The surface covered by the binder was a mostly helical stretch of a cysteine rich repeat protein from Sphingomonadales, where charged side chains lay among small polar and hydrophobic ones. The binder was a nanobody of 123 residues, with three variable loops called CDR1, CDR2 and CDR3.

Target sequence, possibly one domain of the protein: MSKKMLIMATSAMLLSAAPLAAQNTVREACMPDIRQYCSAELATFSRDKVRACLIKNIKKTSPACQQAAKARRDAERAKKMGS

Starting nanobody: AVQLQASGGGFVQPGGSLRLSCAASGFTIINYNMGWFRQAPGKEREFVSAILRDTGKTYYADSVKGRFTISRDNSKNTVYLQMNSLRAEDTATYYCAALVIRPGGPSASHIYWGQGTQVTVSS

Predicted structure:
């Protein structure tokens, strides 16, 4: 039985997977949009510049990318509130 | 083991040229975005140039546009930086780097940094 928050077991197995899956999902779901709208930023190898560019262009990105970005933001907010 | 080794640096007079090479081992460069960065003493490392995997499109910092050219030779697993019209402010240690981002692959994006090669432009 575990109540560990993170990577640990509780239904948190789902929550732990969610944060990792959210990171994977954002890259996987958004890479085509990043290549289309943010290639210059990607070329500088800066995650911060790519993220900022993706945020500025979010309305133009695919529904999968928009959903993945929202899921990551929601997971980050839940993590901040859950201690 | 992933390794990137930059070479080809040296001393050169202003206006001169050098060609840097970045030989990769442990991975195939065609599958990665490849780039050059430089760092002068007391300064932060800065972007110089990159070539993107998916499009082959090249990018340059404003300070080097028109003077530097990035290219790659997939058969030699090597990226090059041709540096022409060199100036004193180009003096730095030059590093090559590979950016790991793959659809459906490992989630972490991270940069593999090579060992650097020194370029010194002086009269």
């Amino acid at each position: 039985m575990s109540k560990k928050m993170l990577i640990m077991a509780t239904s948190a197995m789902l929550l732990s997977a969610a944060p990792l899956a959210a990171q994977n999902t954002v890259r996987e779901a958004c890479m085509p949009d990043i290549r289309q709208y943010c290639s210059a930023e990607l070329a500088t190898f800066s995650r911060d510049k790519v993220r900022a560019c993706l945020i500025k262009n979010i309305k133009k990105t695919s529904p999968a990318c928009q959903q993945a970005a929202k899921a990551r933001r929601d997971a980050e907010r839940a993590k901040k509130m859950g201690s | 083991a992933v390794q990137l080794q930059a070479s080809g640096g040296g001393f050169v007079q202003p206006g001169g040229s050098l060609r840097l090479s970045c030989a990769a081992s442990g991975f195939t460069i065609i599958n990665y975005n490849m780039g050059w960065f430089r760092q002068a003493p007391g300064k932060e490392r800065e972007f110089v140039s990159a070539i993107l995997r998916d499009t082959g499109k090249t990018y340059y910092a404003d300070s080097v546009k028109g003077r530097f050219t990035i290219s790659r030779d997939n058969s030699k697993n090597t990226v090059y930086l041709q540096m022409n019209s060199l100036r004193a402010e180009d003096t730095a240690t030059y590093y090559c780097a590979a950016l790991v981002i793959r659809p459906g692959g490992p989630s972490a994006s991270h940069i593999y940094w090579g060992q650097g090669t020194q370029v010194t432009v002086s009269s």

On the target, the surface ran from Thr25 to Arg47, with Thr25 and Phe45 lying in loops. All structures and changes in binding described here were computed rather than measured. Each variant was made from the baseline, meaning the best design so far, and compared with it. The first baseline was the starting nanobody, which could not be placed reliably on the target.

The Gly35Asn/Leu99His/Pro106Val variant was predicted to bind less tightly than the baseline. It added a polar side chain in CDR1 and replaced a leucine and a rigid proline in CDR3. Neither design had a dependable binding geometry, so contacts could not explain the decline.

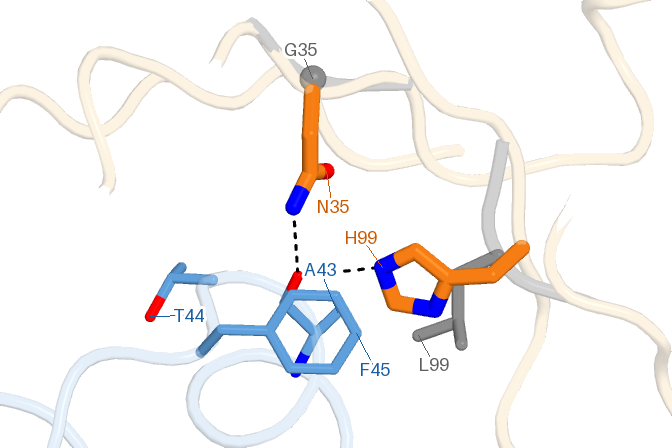
Leu99His and Gly35Asn are shown near target Ala43, Thr44 and Phe45, with the old binder laid onto the new pose, old side chains gray, new ones orange and target residues blue. Only one of the repeated predictions is pictured each time, with dashes for its possible hydrogen bonds; only those that persist from model to model count as bonds in the text.

Where Leu99Trp was made, predicted affinity slipped. This CDR3 position stayed hydrophobic but became much bulkier. Size may have mattered, although the placement remained too uncertain to show a clash.

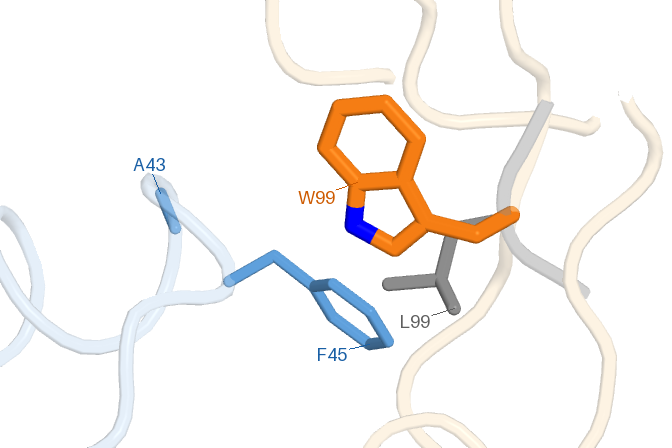
Leu99Trp is shown near target Ala43 and Phe45, with the old binder overlaid on the new pose.

Gly35Ile/Tyr59Asn/Gly105Arg was modelled as a weaker binder than the baseline. Flexible glycines in CDR1 and CDR3 gave way to large residues, and CDR2 lost an aromatic ring. With no settled interface, these effects could not be separated.

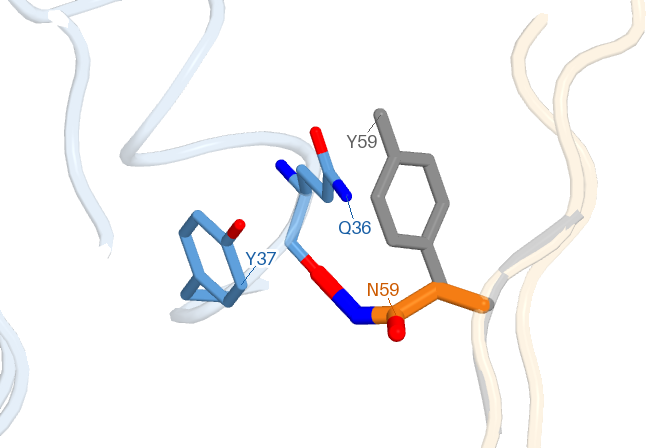
Tyr59Asn is shown near target Gln36 and Tyr37, with the old binder overlaid on the new pose.

The Leu52Phe/Gly104Arg/Ala108Pro variant was predicted to bind about as tightly as the baseline. It brought a ring to CDR2 and a positive charge and a proline to CDR3. Its position on the target stayed unresolved, and it was not kept.

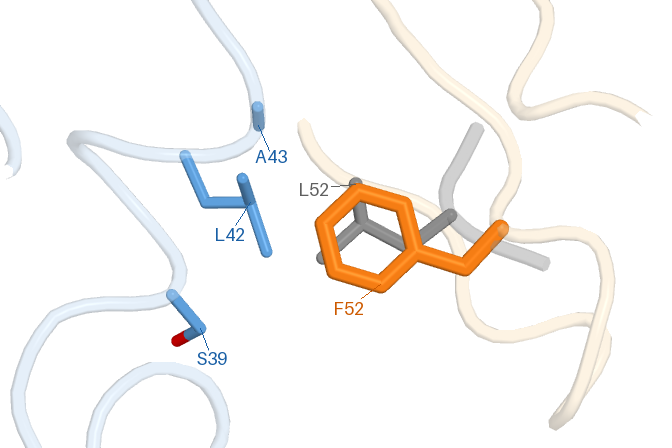
Leu52Phe is shown beside target Ser39, Leu42 and Ala43.

With Tyr59Pro/Pro103Ser/Ser109Gly, computed affinity fell. Proline restricts a backbone and glycine frees it, so the shapes of CDR2 and CDR3 might have changed, but there were no trustworthy contacts against which to test that idea.

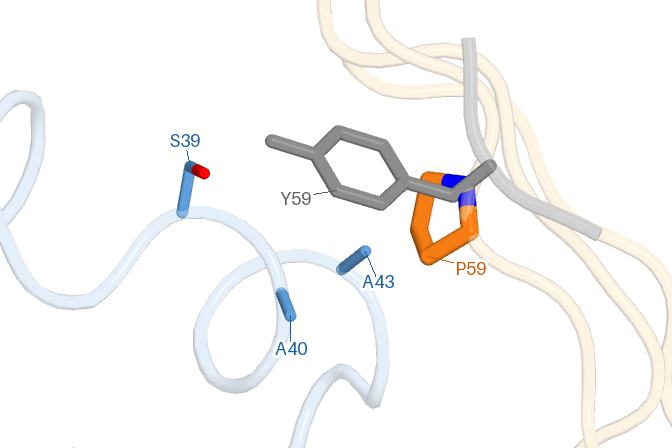
Tyr59Pro is shown beside target Ser39, Ala40 and Ala43.

Ala50Tyr/Ser109Gln was a weaker binder in the prediction. It enlarged small side chains in CDR2 and CDR3, and again the complex was too poorly defined to supply a reason.

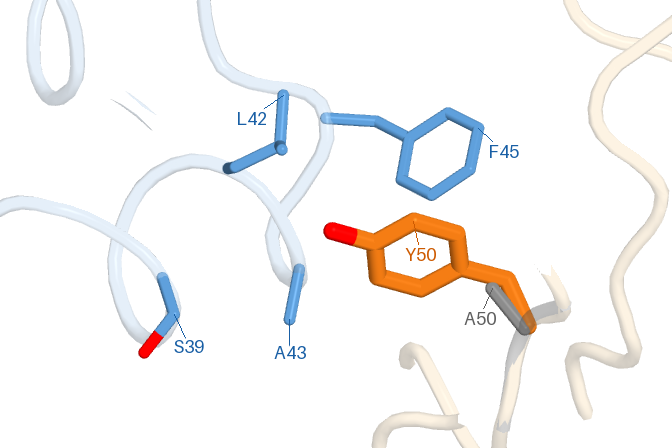
Ala50Tyr is shown near target Ser39, Leu42, Ala43 and Phe45, with the old binder overlaid on the new pose.

The complex with Tyr59Trp/Leu99Ile was predicted to be less tight than that of the baseline. Both mutations were conservative, giving a larger ring in CDR2 and a differently branched side chain in CDR3. No reliable placement emerged, and the starting nanobody remained the baseline.

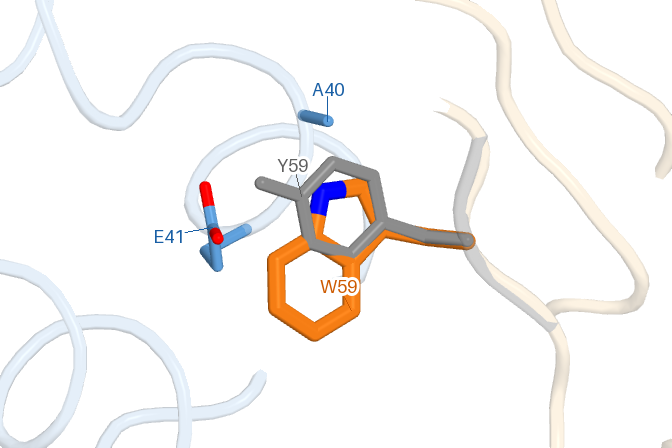
Tyr59Trp is shown near target Ala40 and Glu41, with the old binder overlaid on the new pose.

Where Val100Asp was made, predicted affinity climbed. The nanobody now took up a well-defined position, with Asp100 in CDR3 forming a backbone hydrogen bond to target Arg27. A short acidic side chain plausibly suited the neighbourhood of that arginine better than valine had, although a backbone bond alone did not establish this. The variant became the baseline.

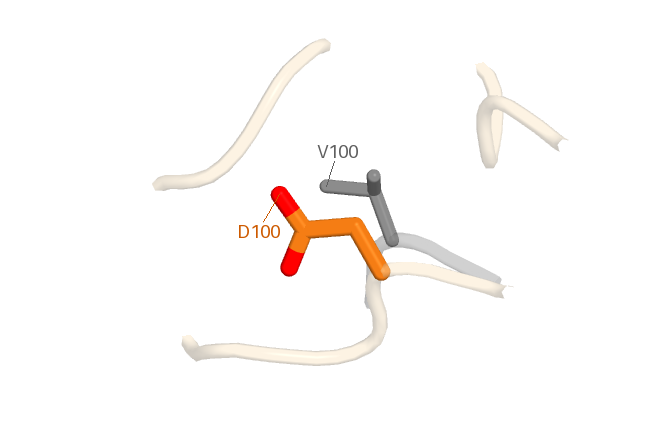
Val100Asp is shown with no target residue close enough to be drawn.

Asn33Ile/Leu52Phe/Ala108Pro was modelled as a stronger binder than this baseline. In CDR1, Asn33 had rested against target Phe45, whereas Ile33 also reached Leu42. In CDR2, Leu52 had met target Ala43, whereas Phe52 spread across Ser39, Leu42 and Ala43. In CDR3, Pro108 gave up the alanine's faint contacts with target Arg27 and Arg47, while binder Arg102 gained a backbone hydrogen bond to Arg27. Broader hydrophobic packing was a reasonable explanation, though no mutation was isolated. All three were carried forward.

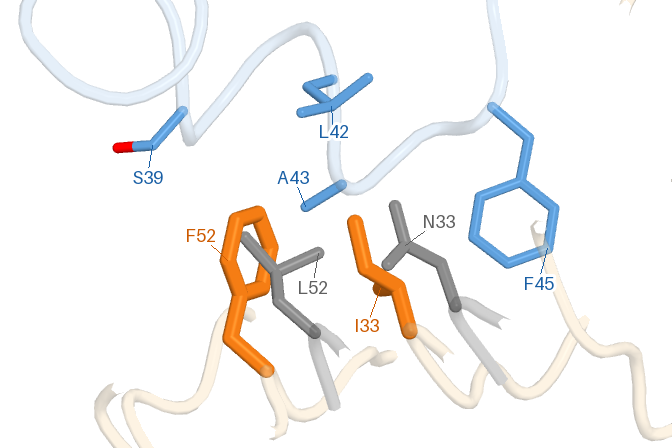
Leu52Phe and Asn33Ile are shown beside target Ser39, Leu42, Ala43 and Phe45.

The Ala98Tyr/Asp100Asn variant was predicted to bind less tightly than the baseline. In CDR3, Tyr98 only grazed target Phe45, as the alanine had. Asn100 kept the backbone hydrogen bond to target Arg27, but binder Pro106 lost its own. Either the missing negative charge or the added bulk could have been responsible.

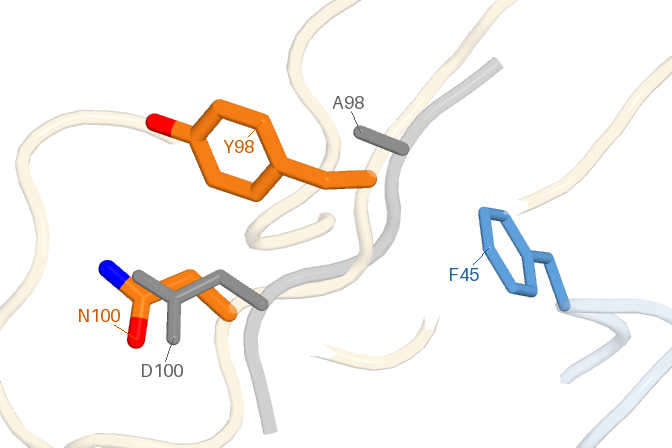
Asp100Asn and Ala98Tyr are shown with target Phe45.

With Ile33Glu, computed affinity dropped. The glutamate formed a salt bridge with target Arg35 and still lay against Phe45, but it no longer packed against Leu42, and binder Arg102 lost its backbone hydrogen bond to target Arg27. Stripping water from a charge beside hydrophobic residues is costly, and the salt bridge apparently did not repay that cost.

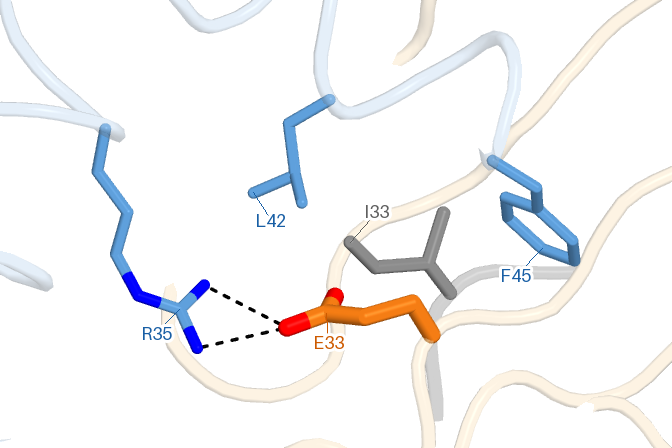
Ile33Glu is shown beside target Arg35, Leu42 and Phe45.

Asp100Glu/Arg102Lys was expected to be a weaker binder than the baseline. Both CDR3 positions lost their backbone hydrogen bonds to target Arg27, as did binder Pro106. Glu100 made no lasting contact, and Lys102 merely brushed that arginine. Since both charges were conserved, side-chain length and shape seemed to matter in this loop.

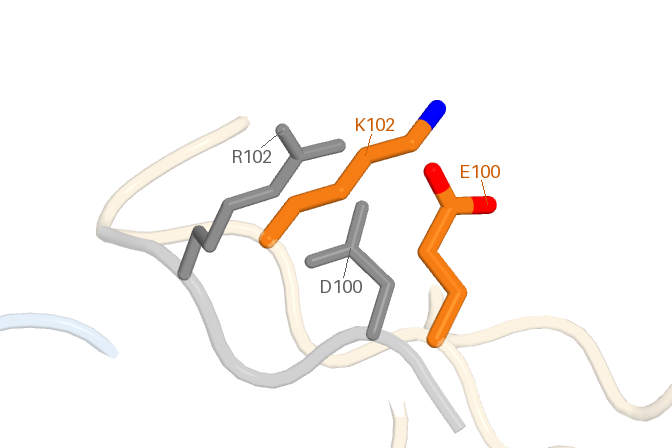
Arg102Lys and Asp100Glu are shown with no target residue close enough to be drawn.

The complex with Ile33Ala/Ser109Gly was predicted to be about as tight as that of the baseline. Ala33 kept target Phe45 but lost Leu42, and Gly109 lightly touched target Met31 as well as Arg27, which the serine had grazed. Binder Arg102 and Pro106 lost their backbone hydrogen bonds to Arg27. New packing may have compensated, since binder Phe52, Leu99 and Pro103 now met target Arg35, Leu42 and Pro32, respectively. The baseline was unchanged.

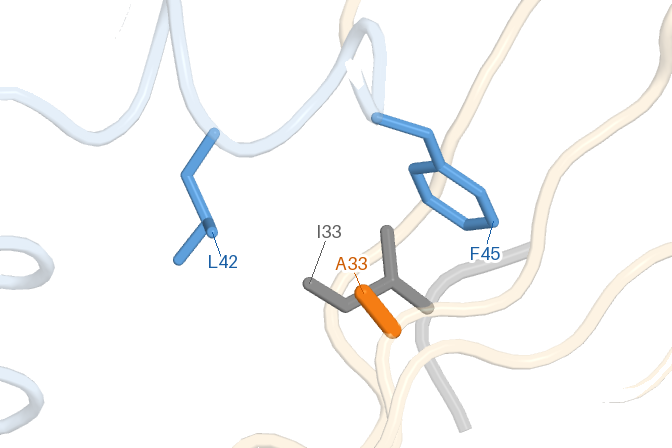
Ile33Ala is shown beside target Leu42 and Phe45.

Where Phe52Tyr/Ser107Gln was made, predicted affinity rose. Tyr52 still covered target Ser39 and Leu42, exchanged Ala43 for Arg35, and added a hydrogen bond to the backbone of Ser39. In CDR3, Ser107 had skimmed target Asn24, Arg27 and Arg47, and Gln107 touched Gln23, Asn24 and Arg27 just as lightly. The contacts changed more visibly at position 52, but the gain could be assigned only to the pair, which entered the baseline.

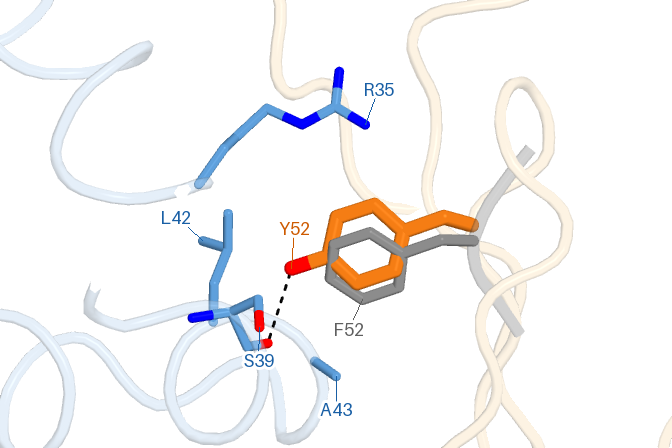
Phe52Tyr is shown beside target Arg35, Ser39, Leu42 and Ala43.

Tyr52Glu was modelled as a far weaker binder. The glutamate formed a salt bridge with target Arg35 but gave up the ring's packing against Arg35, Ser39 and Leu42, along with the hydrogen bond to Ser39. Binder Arg53 also came close to the like charge of target Arg35. As at position 33, an ion pair appeared to be a poor substitute for nonpolar packing.

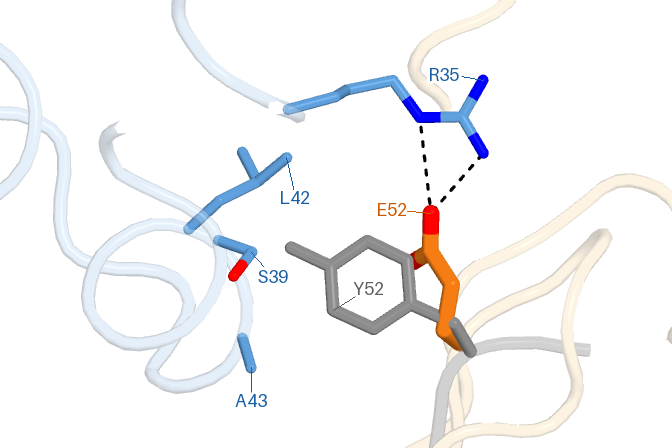
Tyr52Glu is shown beside target Arg35, Ser39, Leu42 and Ala43.

The Gly105Tyr/Ser109Thr variant was predicted to bind about as tightly as the baseline. In CDR3, Tyr105 made only a glancing contact with target Arg27, where the glycine had formed a backbone hydrogen bond. Thr109 lost the serine's hydrogen bond to Arg27 and just reached target Arg47. The contacts did not explain why these losses were tolerated, and the variant was not kept.

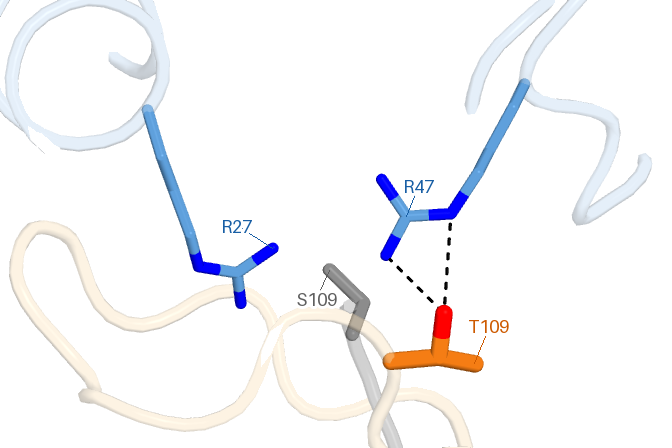
Ser109Thr is shown beside target Arg27 and Arg47.

With Tyr52Phe/Arg53Val, computed affinity climbed. Phe52 kept the packing against target Arg35, Ser39 and Leu42 without the hydrogen bond, suggesting that the ring mattered more than its hydroxyl. Neither arginine nor valine at CDR2 position 53 held a consistent contact, though removing a positive charge may have helped against an arginine-rich surface. Farther away, binder Gln107 gained packing and a hydrogen bond with target Thr25, and binder Pro108 settled against target Arg47. Both mutations were kept, their separate effects unknown.

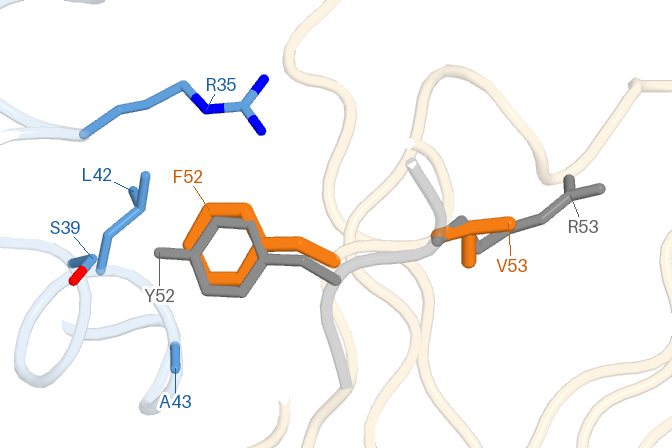
Tyr52Phe and Arg53Val are shown with target Arg35, Ser39, Leu42 and Ala43.

This variant was the best overall, with a confidently modelled interface and predicted binding far better than at the start. It differed from the starting nanobody by Asn33Ile/Leu52Phe/Arg53Val/Val100Asp/Ser107Gln/Ala108Pro.

Final nanobody: AVQLQASGGGFVQPGGSLRLSCAASGFTIINYIMGWFRQAPGKEREFVSAIFVDTGKTYYADSVKGRFTISRDNSKNTVYLQMNSLRAEDTATYYCAALDIRPGGPQPSHIYWGQGTQVTVSS

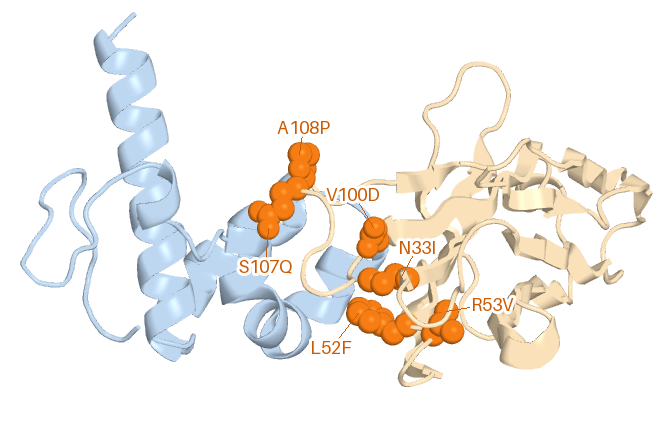
The whole final complex is shown with the target pale blue, the binder pale orange and the side chains that differ from the start as orange spheres.

Taken together, the predictions favored a binder that covered target Leu42 through Phe45 with nonpolar side chains. Binder Ile33 and Leu99 lay against Leu42 and Phe45, supported across that patch by binder Ala50, Ala97 and Ile111 and by framework Phe37 and Phe47. Position 33 suited isoleucine, though alanine was tolerated alongside Ser109Gly. Position 52 suited an aromatic ring spanning target Arg35, Ser39 and Leu42. Nearby, binder Tyr59 covered target Ser39, Ala40 and Ala43, and binder Asp54 supplied a salt bridge to target Arg35.

At target Arg27, the predictions favored aspartate at binder position 100, the only mutation that improved the design when made alone. In the final complex it held Arg27 through both a salt bridge and a backbone hydrogen bond, joined by hydrogen bonds from binder Arg102, Gly105 and Ser109, while binder Gln107 and Pro108 reached target Thr25 and Arg47.

Variants that replaced binder Ala50, Tyr59, Leu99 or Asp100 all fared worse, although most carried other mutations too. The clearest thing to avoid was glutamate at binder position 33 or, especially, 52, where the predictions favored hydrophobic or aromatic packing over a new salt bridge to target Arg35.